# Refining an antibody Fv against a Bacillales radical SAM protein

The starting design is an antibody Fv modelled against a largely helical surface of a radical SAM protein from Bacillales. The target sequence may represent just one domain.

Target sequence: MADYRFVWNERLHIHLPELEREWELYSREVQARIIEEWELIRGRIPDLIMQLEQSINGKQAELNNEENFERSCLLNAQIAEYASRINDLHIWYRLNQELESRRHS

Starting design: VH: DVQLQESGPGLVKPSQSLSLTCSVTGYSISSGGEWSWIRQFPGNKLEWMGYIYSDGLTNFNPSLKSRFSITRDTSKNQFFLKLNSVTTEDTATYYCTRVESYIMAMAFWGQGTSVTVSS VL: DIQLTQTTSSLSASLGDRVTISCRASQDVRKRLNWYQQKPDGTVKLLIYYASKLHSGVPSRFTASGSGRDYSLAISNLEQEDIATYFCQQDLKSPYTFGGGTKLEIK

In silico complex, binder last:
């Protein structure tokens, strides 16, 4: 009976939906439930993005003063990873608008 | 069931550092969620101090500035509060909490530990 | 920072009554609002999350609603165990903040 679930994403620190069916195959009641559950979860995304931005700012300040090449490479890699997480969170945050526009009425 | 228990000194002198431990049973602190410190001042006001994620990423209340840190020891399943340069305004009951990642709310609280900052 | 105001700091009611506790945010919190119960011994328990969702194990006589800036918690059929202080809390934006609390007494 459960043909969708919300699964913890370790990298993004948030539960993300996994749908086993095409969106249009869910009943109106199930679509509404999925959207409601996602609205609860995605409400944290703006704060998660802000936290990552603050971490990036801190690492950029370290990088500006860093003279060791190997440490500079590590800092750059960490900044790039956090920026990638921010991008992914933005994409997931917009999912609700896409699904809501296609739900059964 | 997840249980949290605060421990540490009940009395700290002004200008010293406050260190508290949260011991966690029934759940691994590296398995997900936010692990937080909350304090309650005399007169009932609650203040969120900050959290540490299961992977070590932190977020702190700006009101604490650089005085405050949270660390952890996953081998002991504990996380810690350190608050530097305390004043009498830091007198409070300190709680550790876990935010349940699915509901995004503080579902688990310790019993609280009273800390007095006094000469 | 987002401020939460609970204008009623204490209230008294009789067993079996229904009471309502209000919480007003300084800005729209998009239903990112939780309710906590603090017993006289200091024990804190989550009652409601996301404005209206009942946490597991909480009696159904607790209900909550709200949107935008205005939220409320209602307790029906008051029991002796409901003697506590009730706090709202927002988790939309850090620093996460709490209301000042509403102390409930049974007369």
């Amino acid at each position: 009976m459960a043909d969708y679930r919300f699964v913890w994403n370790e990298r993004l620190h948030i539960h993300l939906p996994e749908l086993e069916r095409e969106w249009e195959l869910y009943s109106r009641e199930v679509q509404a439930r999925i959207i409601e559950e996602w609205e609860l979860i995605r409400g944290r995304i703006p704060d998660l993005i802000m936290q990552l931005e603050q971490s990036i700012n801190g690492k950029q300040a370290e990088l500006n003063n860093e003279e060791n090449f190997e440490r500079s490479c590590l800092l750059n890699a960490q900044i790039a990873e956090y920026a990638s997480r921010i991008n992914d969170l933005h994409i997931w945050y917009r999912l609700n608008q896409e699904l809501e526009s296609r739900r059964h009425s | 069931d997840v249980q949290l228990q605060e421990s540490g000194p009940g009395l700290v002198k002004p200008s010293q550092s406050l260190s508290l431990t949260c011991s966690v049973t029934g759940y691994s602190i590296s398995s997900g969620g936010e692990w937080s410190w909350i304090r309650q001042f005399p007169g009932n006001k609650l203040e969120w101090m900050g959290y540490i994620y299961s992977d070590g990423l932190t977020n702190f209340n700006p009101s604490l500035k650089s005085r405050f840190s949270i660390t952890r020891d996953t081998s002991k399943n504990q996380f810690f509060l350190k608050l530097n340069s305390v004043t009498t305004e830091d007198t409070a009951t300190y709680y550790c909490t876990r935010v349940e990642s699915y509901i995004m709310a503080m579902a688990f609280w310790g019993q609280g530990t009273s800390v007095t900052v006094s000469s | 920072d987002i401020q939460l105001t609970q204008t009623t700091s204490s209230l008294s009611a009789s067993l079996g009554d229904r009471v309502t506790i209000s919480c007003r945010a300084s800005q729209d919190v998009r239903k990112r609002l939780n309710w906590y119960q603090q017993k006289p011994d200091g024990t804190v328990k989550l009652l409601i999350y996301y404005a209206s969702k009942l946490h597991s194990g909480v009696p159904s006589r607790f209900t909550a609603s709200g949107s935008g800036r205005d939220y409320s918690l209602a307790i029906s059929n008051l029991e002796q165990e409901d003697i506590a202080t009730y706090f709202c809390q927002q988790d939309l934006k850090s620093p996460y903040t709490f209301g000042g609390g509403t102390k409930l007494e049974i007369k």

All structures and effects on binding described here are computed, and none has been measured. Numbering runs sequentially along each chain, and antibody residues are labelled heavy or light.

Heavy CDR-H2 sits against target His13 and Gln51, while CDR-H3 reaches target Trp8, His15, Glu37, Ile41 and Arg44. The light chain follows a target helix, gathering around Leu40 and hydrogen bonding to Asp47. Each candidate is made from, and compared with, the best design so far, called the parent sequence.

## 1. Heavy M104F

Heavy Met104, in CDR-H3, rests against target Arg44. With phenylalanine here, the modelled interface improves, and the candidate becomes the parent sequence. The ring touches the same arginine and may offer it a broader, more rigid surface.

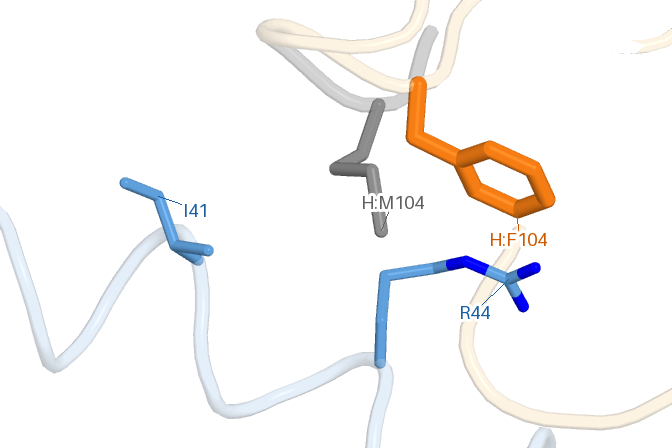
Heavy M104F, with the old side chain in gray, the new one in orange, and target Ile41 and Arg44 in blue. Only one of the repeated predictions is pictured each time, with dashes for its possible hydrogen bonds; the discussion ignores those that don't recur across predictions.

## 2. Heavy Y102K

Heavy Tyr102, in CDR-H3, touches target His15, Glu37 and Ile41 and hydrogen bonds to the glutamate. Lysine is predicted to be harmless but no better, so the parent sequence stays. It keeps the target His15 contact and forms a salt bridge with Glu37, perhaps offsetting the lost packing.

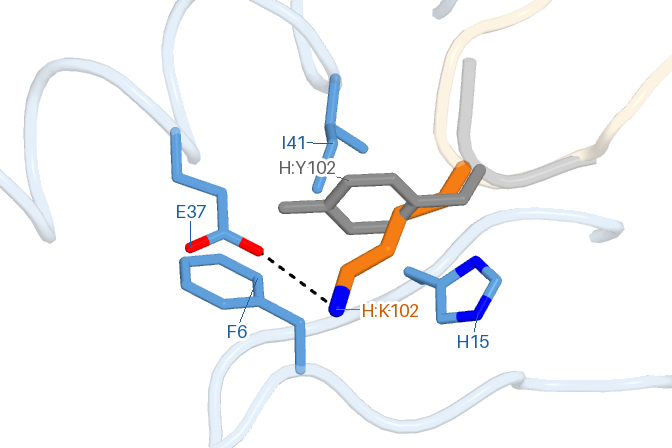
Heavy Y102K beside target Phe6, His15, Glu37 and Ile41.

## 3. Heavy E100D/F104N and light R32Y

Heavy Glu100 has no steady target contact, while heavy Phe104 meets target Arg44. Light Arg32, in CDR-L1, hydrogen bonds to the target Leu40 backbone and touches Gly43 and Arg44. These replacements are predicted to destabilize the complex severely and are dropped. No reliable pose emerges, and the blame cannot be divided among them.

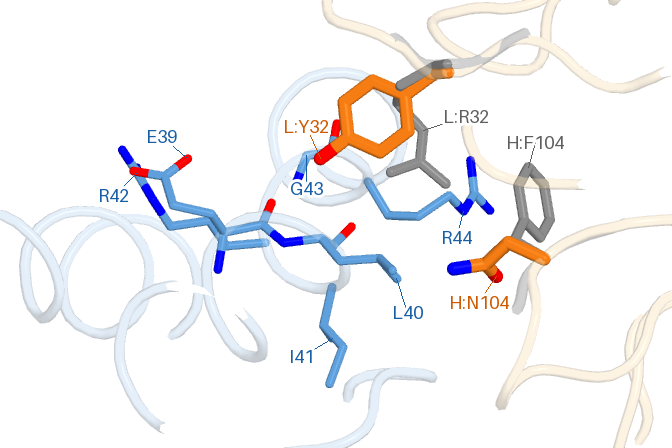
Light R32Y and heavy F104N, laid onto the parent's pose, beside target Glu39 through Arg44.

## 4. Heavy S30T/Y53F

Heavy Ser30, in CDR-H1, makes no lasting target contact, and heavy Tyr53, in CDR-H2, lies against target His13. The pair is predicted to be helpful and is carried forward. Heavy Phe53 touches target His13 and Leu48, while heavy Thr30 remains unengaged. Removing the ring's hydroxyl may suit the nonpolar leucine, although neither replacement is tested alone.

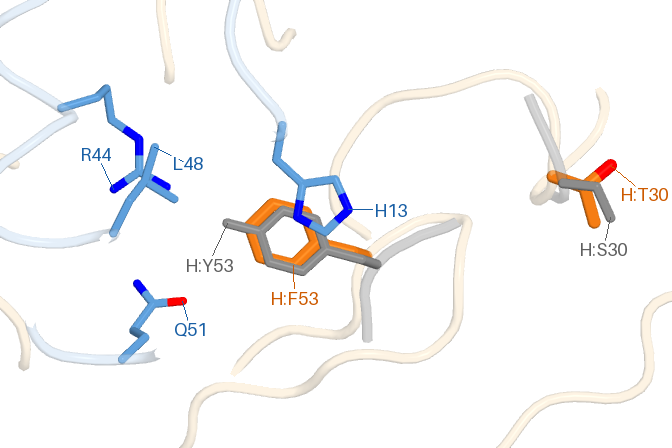
Heavy S30T/Y53F with target His13, Arg44, Leu48 and Gln51.

## 5. Light S94R

Light Ser94, in CDR-L3, hydrogen bonds through its backbone to target Asp47. The modelled interface deteriorates sharply with arginine, so serine stays. The candidate cannot be placed with confidence. Although its charge complements aspartate, arginine may be too bulky where the loop approaches so closely.

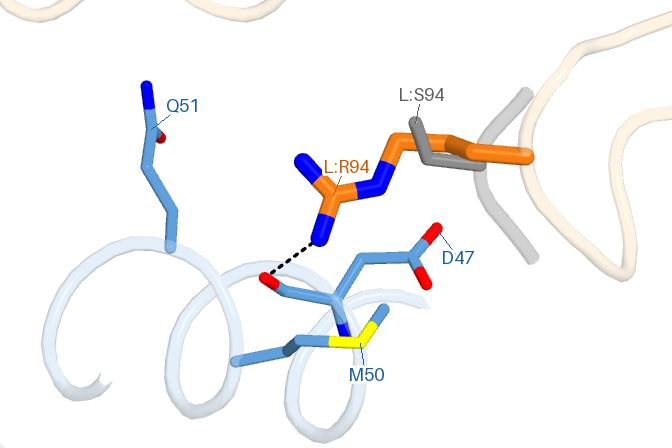
Light S94R near target Asp47, Met50 and Gln51.

## 6. Heavy F53Y/Y102R/F104N

Heavy Phe53 contacts target His13 and Leu48, heavy Tyr102 contacts target His15 and Ile41, and heavy Phe104 contacts target Arg44. The combination is predicted to be very harmful and is discarded. There is no dependable pose to interpret. Heavy F104N also appears in candidate 3, making it a suspect without establishing its role.

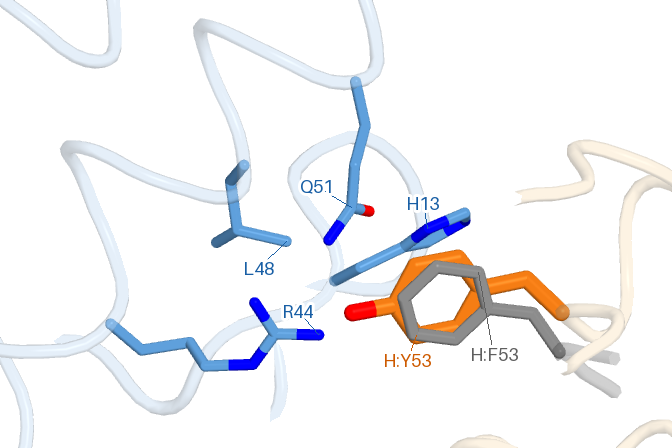
Heavy F53Y with target His13, Arg44, Leu48 and Gln51.

## 7. Heavy D55E

Heavy Asp55, in CDR-H2, touches and hydrogen bonds to target His13. Lengthening it to glutamate is predicted to destabilize the complex, and aspartate is retained. Heavy Glu55 instead forms a salt bridge with target Arg85, while light Tyr49 and Lys53 lose contact with target Leu40. The new pairing may pull the antibody from a better seating.

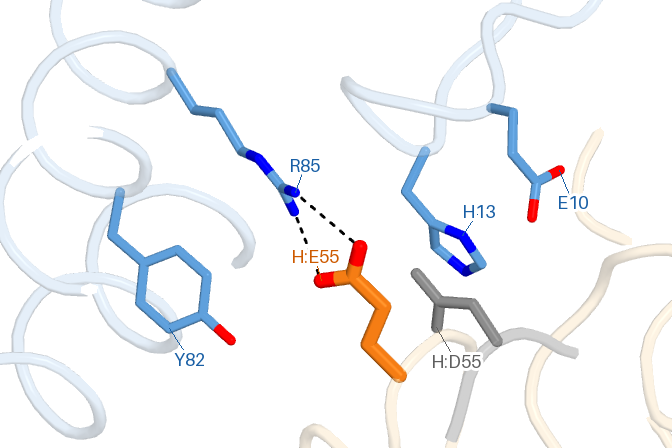
Heavy D55E among target Glu10, His13, Tyr82 and Arg85.

## 8. Light K93Y

Light Lys93, in CDR-L3, only grazes target Asp47. Tyrosine improves the modelled interface and joins the parent sequence. Its ring lies across target Pro46, Asp47 and Met50, and heavy Asn59 and light Tyr96 gain hydrogen bonds to target Gln51. A broad ring probably covers this patch of helix better than a flexible lysine.

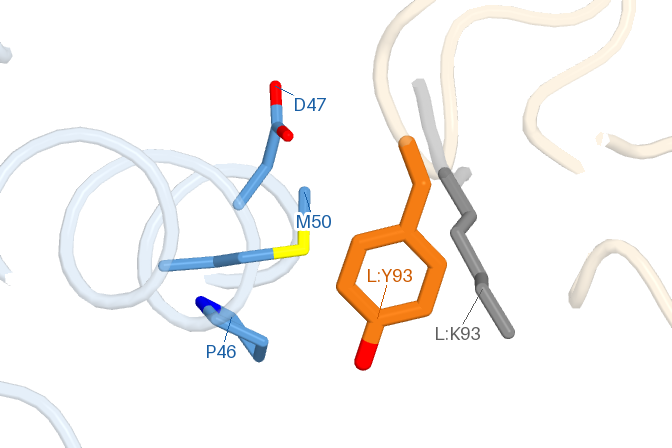
Light K93Y beside target Pro46, Asp47 and Met50.

## 9. Light R32L

Light Arg32 bonds to the target Leu40 backbone and touches Gly43 and the similarly charged Arg44. Leucine is predicted to be strongly harmful and is not kept. No trustworthy pose results, but losing the hydrogen bond plausibly outweighs any relief from charge repulsion.

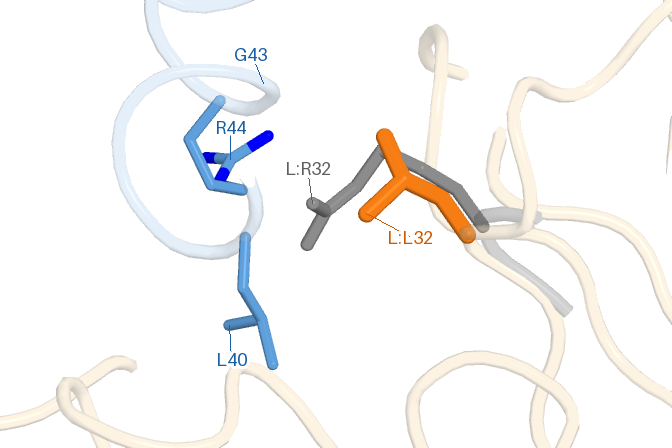
Light R32L, laid onto the parent's pose, with target Leu40, Gly43 and Arg44.

## 10. Heavy I103L and light Y96N

Heavy Ile103, in CDR-H3, brushes target Leu40. Light Tyr96, in CDR-L3, rests on target Asp47 and hydrogen bonds to it and Gln51. With both replaced, the modelled interface deteriorates greatly, and the parent sequence stands. The pose is uncertain. Asparagine may be too short to reach tyrosine's partners, though the heavy replacement could also contribute.

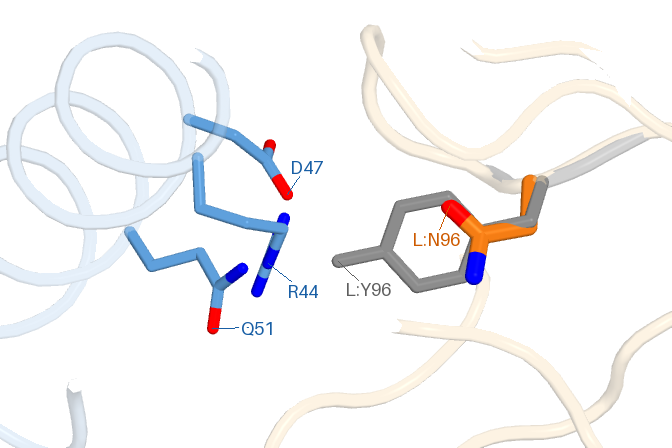
Light Y96N, laid onto the parent's pose, with target Arg44, Asp47 and Gln51.

## 11. Heavy L57V/Y102K and light D91A

Heavy Leu57, in CDR-H2, touches target His13 and Tyr82. Heavy Tyr102 meets target Phe6, His15 and Ile41 and hydrogen bonds to Glu37, while light Asp91, in CDR-L3, skims target Arg44. Together the replacements are predicted to stabilize the complex, and all are adopted.

Heavy Lys102 keeps the packing and forms a salt bridge with target Glu37. Heavy Val57 retains target His13, light Ala91 has no steady contact, and heavy Ile103 settles against target Leu40. Lysine alone was neutral earlier, so the gain may depend on its companions or on the changed parent sequence.

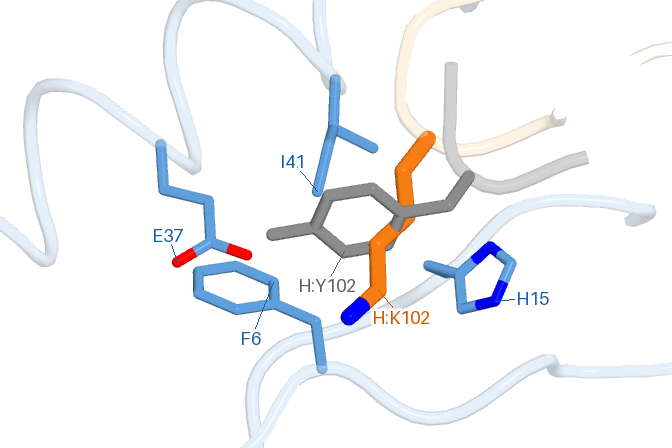
Heavy Y102K with target Phe6, His15, Glu37 and Ile41.

## 12. Light Y96D

Light Tyr96 now hydrogen bonds to target Arg44, Asp47 and Gln51. Aspartate is predicted to destabilize the complex greatly and is rejected. Modelling yields no convincing pose. The short side chain probably cannot span these partners, and its charge may repel target Asp47.

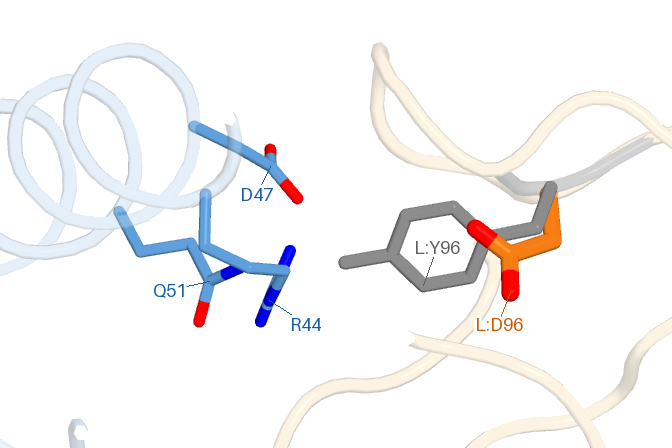
Light Y96D, laid onto the parent's pose, beside target Arg44, Asp47 and Gln51.

## 13. Heavy V99D/E100D/S101G

In CDR-H3, heavy Val99 and Glu100 lack steady target contacts, while heavy Ser101 lies against target Trp8. The modelled interface deteriorates, so the candidate is set aside. The aspartates scarcely reach the target. Heavy Gly101 trades target Trp8 for a backbone hydrogen bond to His15, and heavy Lys102 loses target Ile41, suggesting a less favorable loop position.

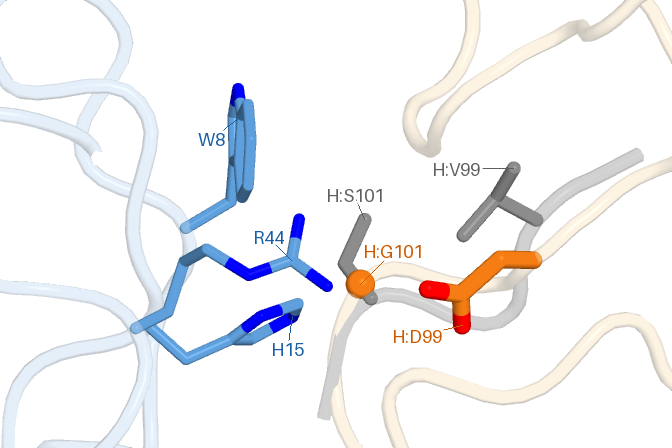
Heavy V99D/S101G with target Trp8, His15 and Arg44.

## 14. Heavy S101G

Here only heavy Ser101, the neighbor of target Trp8, is replaced. Glycine is predicted to be harmful, and serine remains. Heavy Gly101 just brushes target His15, heavy Lys102 loses its salt bridge and its contact with target Ile41, and heavy Ile103 leaves target Leu40. Glycine's flexibility may loosen the whole loop.

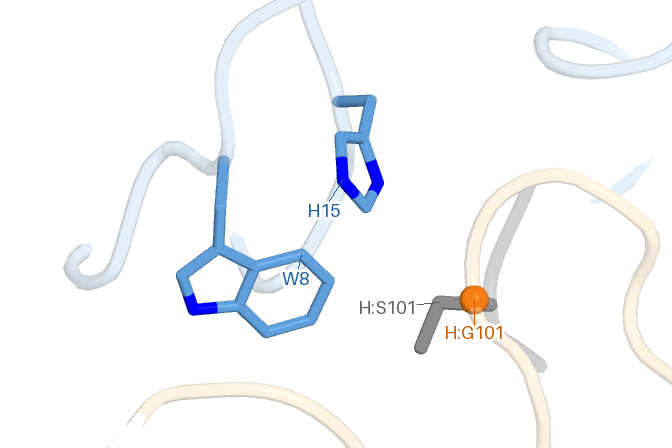
Heavy S101G near target Trp8 and His15.

## 15. Light R32L

This replacement returns in the newer parent sequence, where light Arg32 hydrogen bonds to the backbone of target Glu39 and Leu40 and touches Gly43. Again the modelled interface deteriorates sharply, and arginine stays. Leucine still meets target Gly43, but its side chain cannot donate hydrogen bonds, which supports an anchoring role for arginine.

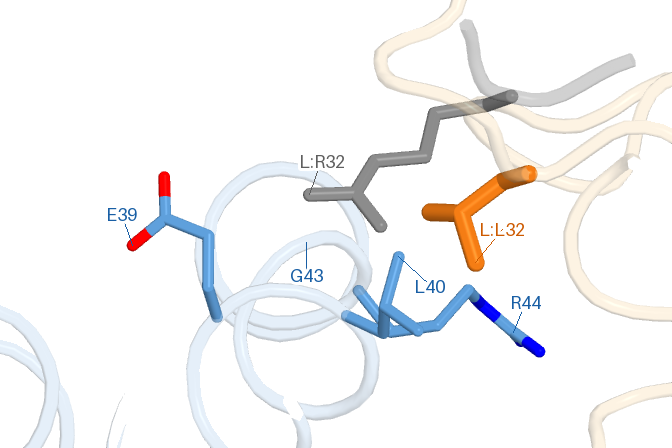
Light R32L with target Glu39, Leu40, Gly43 and Arg44.

## 16. Heavy S31G/S101G

Heavy Ser31, in CDR-H1, has no stable target contact, whereas heavy Ser101 touches target Trp8. The pair is predicted to be very harmful and is dropped. CDR-H3 again loses packing, and light Arg32 loses its bond to target Leu40. Comparison with candidate 14 suggests that heavy S31G adds harm, which direct contacts at that position do not explain.

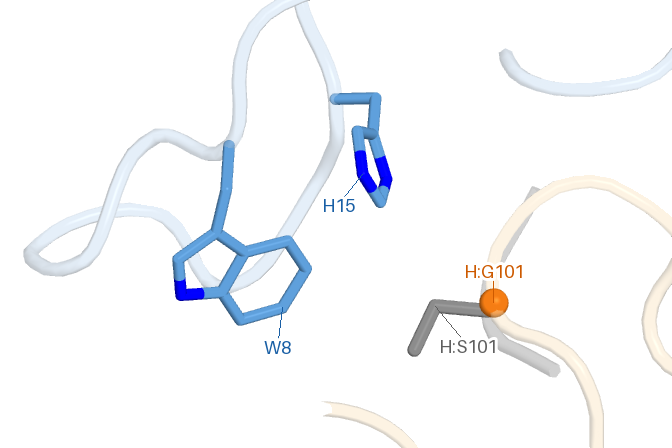
Heavy S101G beside target Trp8 and His15.

## 17. Heavy Y51L

Heavy Tyr51, in CDR-H2, hydrogen bonds to target Arg44 and Gln51. Leucine leaves predicted binding about the same, and the parent sequence is retained. Heavy Leu51 makes no steady contact, while heavy Ser54 gains a hydrogen bond to target Trp8. The tyrosine's bonds appear dispensable or readily compensated.

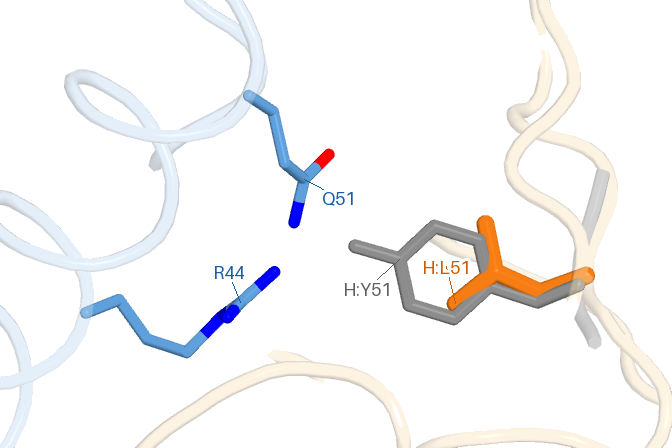
Heavy Y51L with target Arg44 and Gln51.

## What the target wants from a binder

The best design is candidate 11, carrying heavy S30T/Y53F/L57V/Y102K/M104F and light D91A/K93Y. Its interface is confidently modelled and predicted to be far better than the starting one.

Final design: VH: DVQLQESGPGLVKPSQSLSLTCSVTGYSITSGGEWSWIRQFPGNKLEWMGYIFSDGVTNFNPSLKSRFSITRDTSKNQFFLKLNSVTTEDTATYYCTRVESKIFAMAFWGQGTSVTVSS VL: DIQLTQTTSSLSASLGDRVTISCRASQDVRKRLNWYQQKPDGTVKLLIYYASKLHSGVPSRFTASGSGRDYSLAISNLEQEDIATYFCQQALYSPYTFGGGTKLEIK

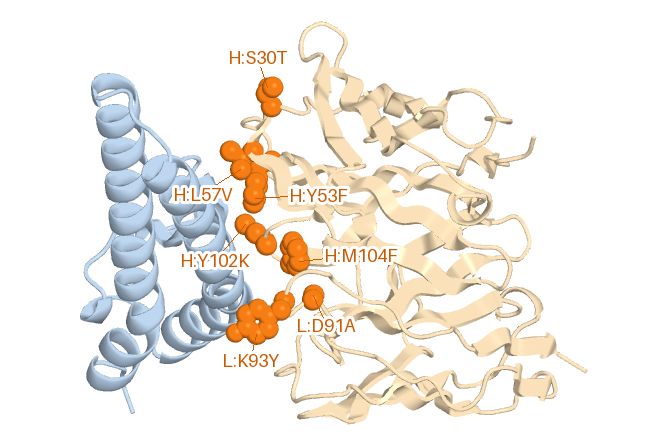
The final complex, with the target in pale blue, the antibody in pale orange, and side chains that differ from the start as orange spheres.

On the light chain, the predictions favor Arg32 bonding to the target's helix backbone, Tyr96 reaching target Arg44, Asp47 and Gln51, and a small Ser94 beside target Asp47. The clearest individual gains come from aromatic rings: heavy Phe104 against target Arg44, and light Tyr93 across target Pro46, Asp47 and Met50.

Elsewhere on the heavy chain, the predictions favor a short Asp55 at target His13 and Ser101 at target Trp8. Heavy position 102 accepts tyrosine or lysine, both able to pack while bonding to target Glu37. Nonpolar heavy Phe53 and Val57 fit beside target His13, though each arrives with other replacements.

The predictions argue against glycine at heavy 101, glutamate at heavy 55, leucine at light 32, arginine at light 94 and short polar side chains at light 96. They favor preserving the existing fit, since a new salt bridge alone need not improve modelled binding.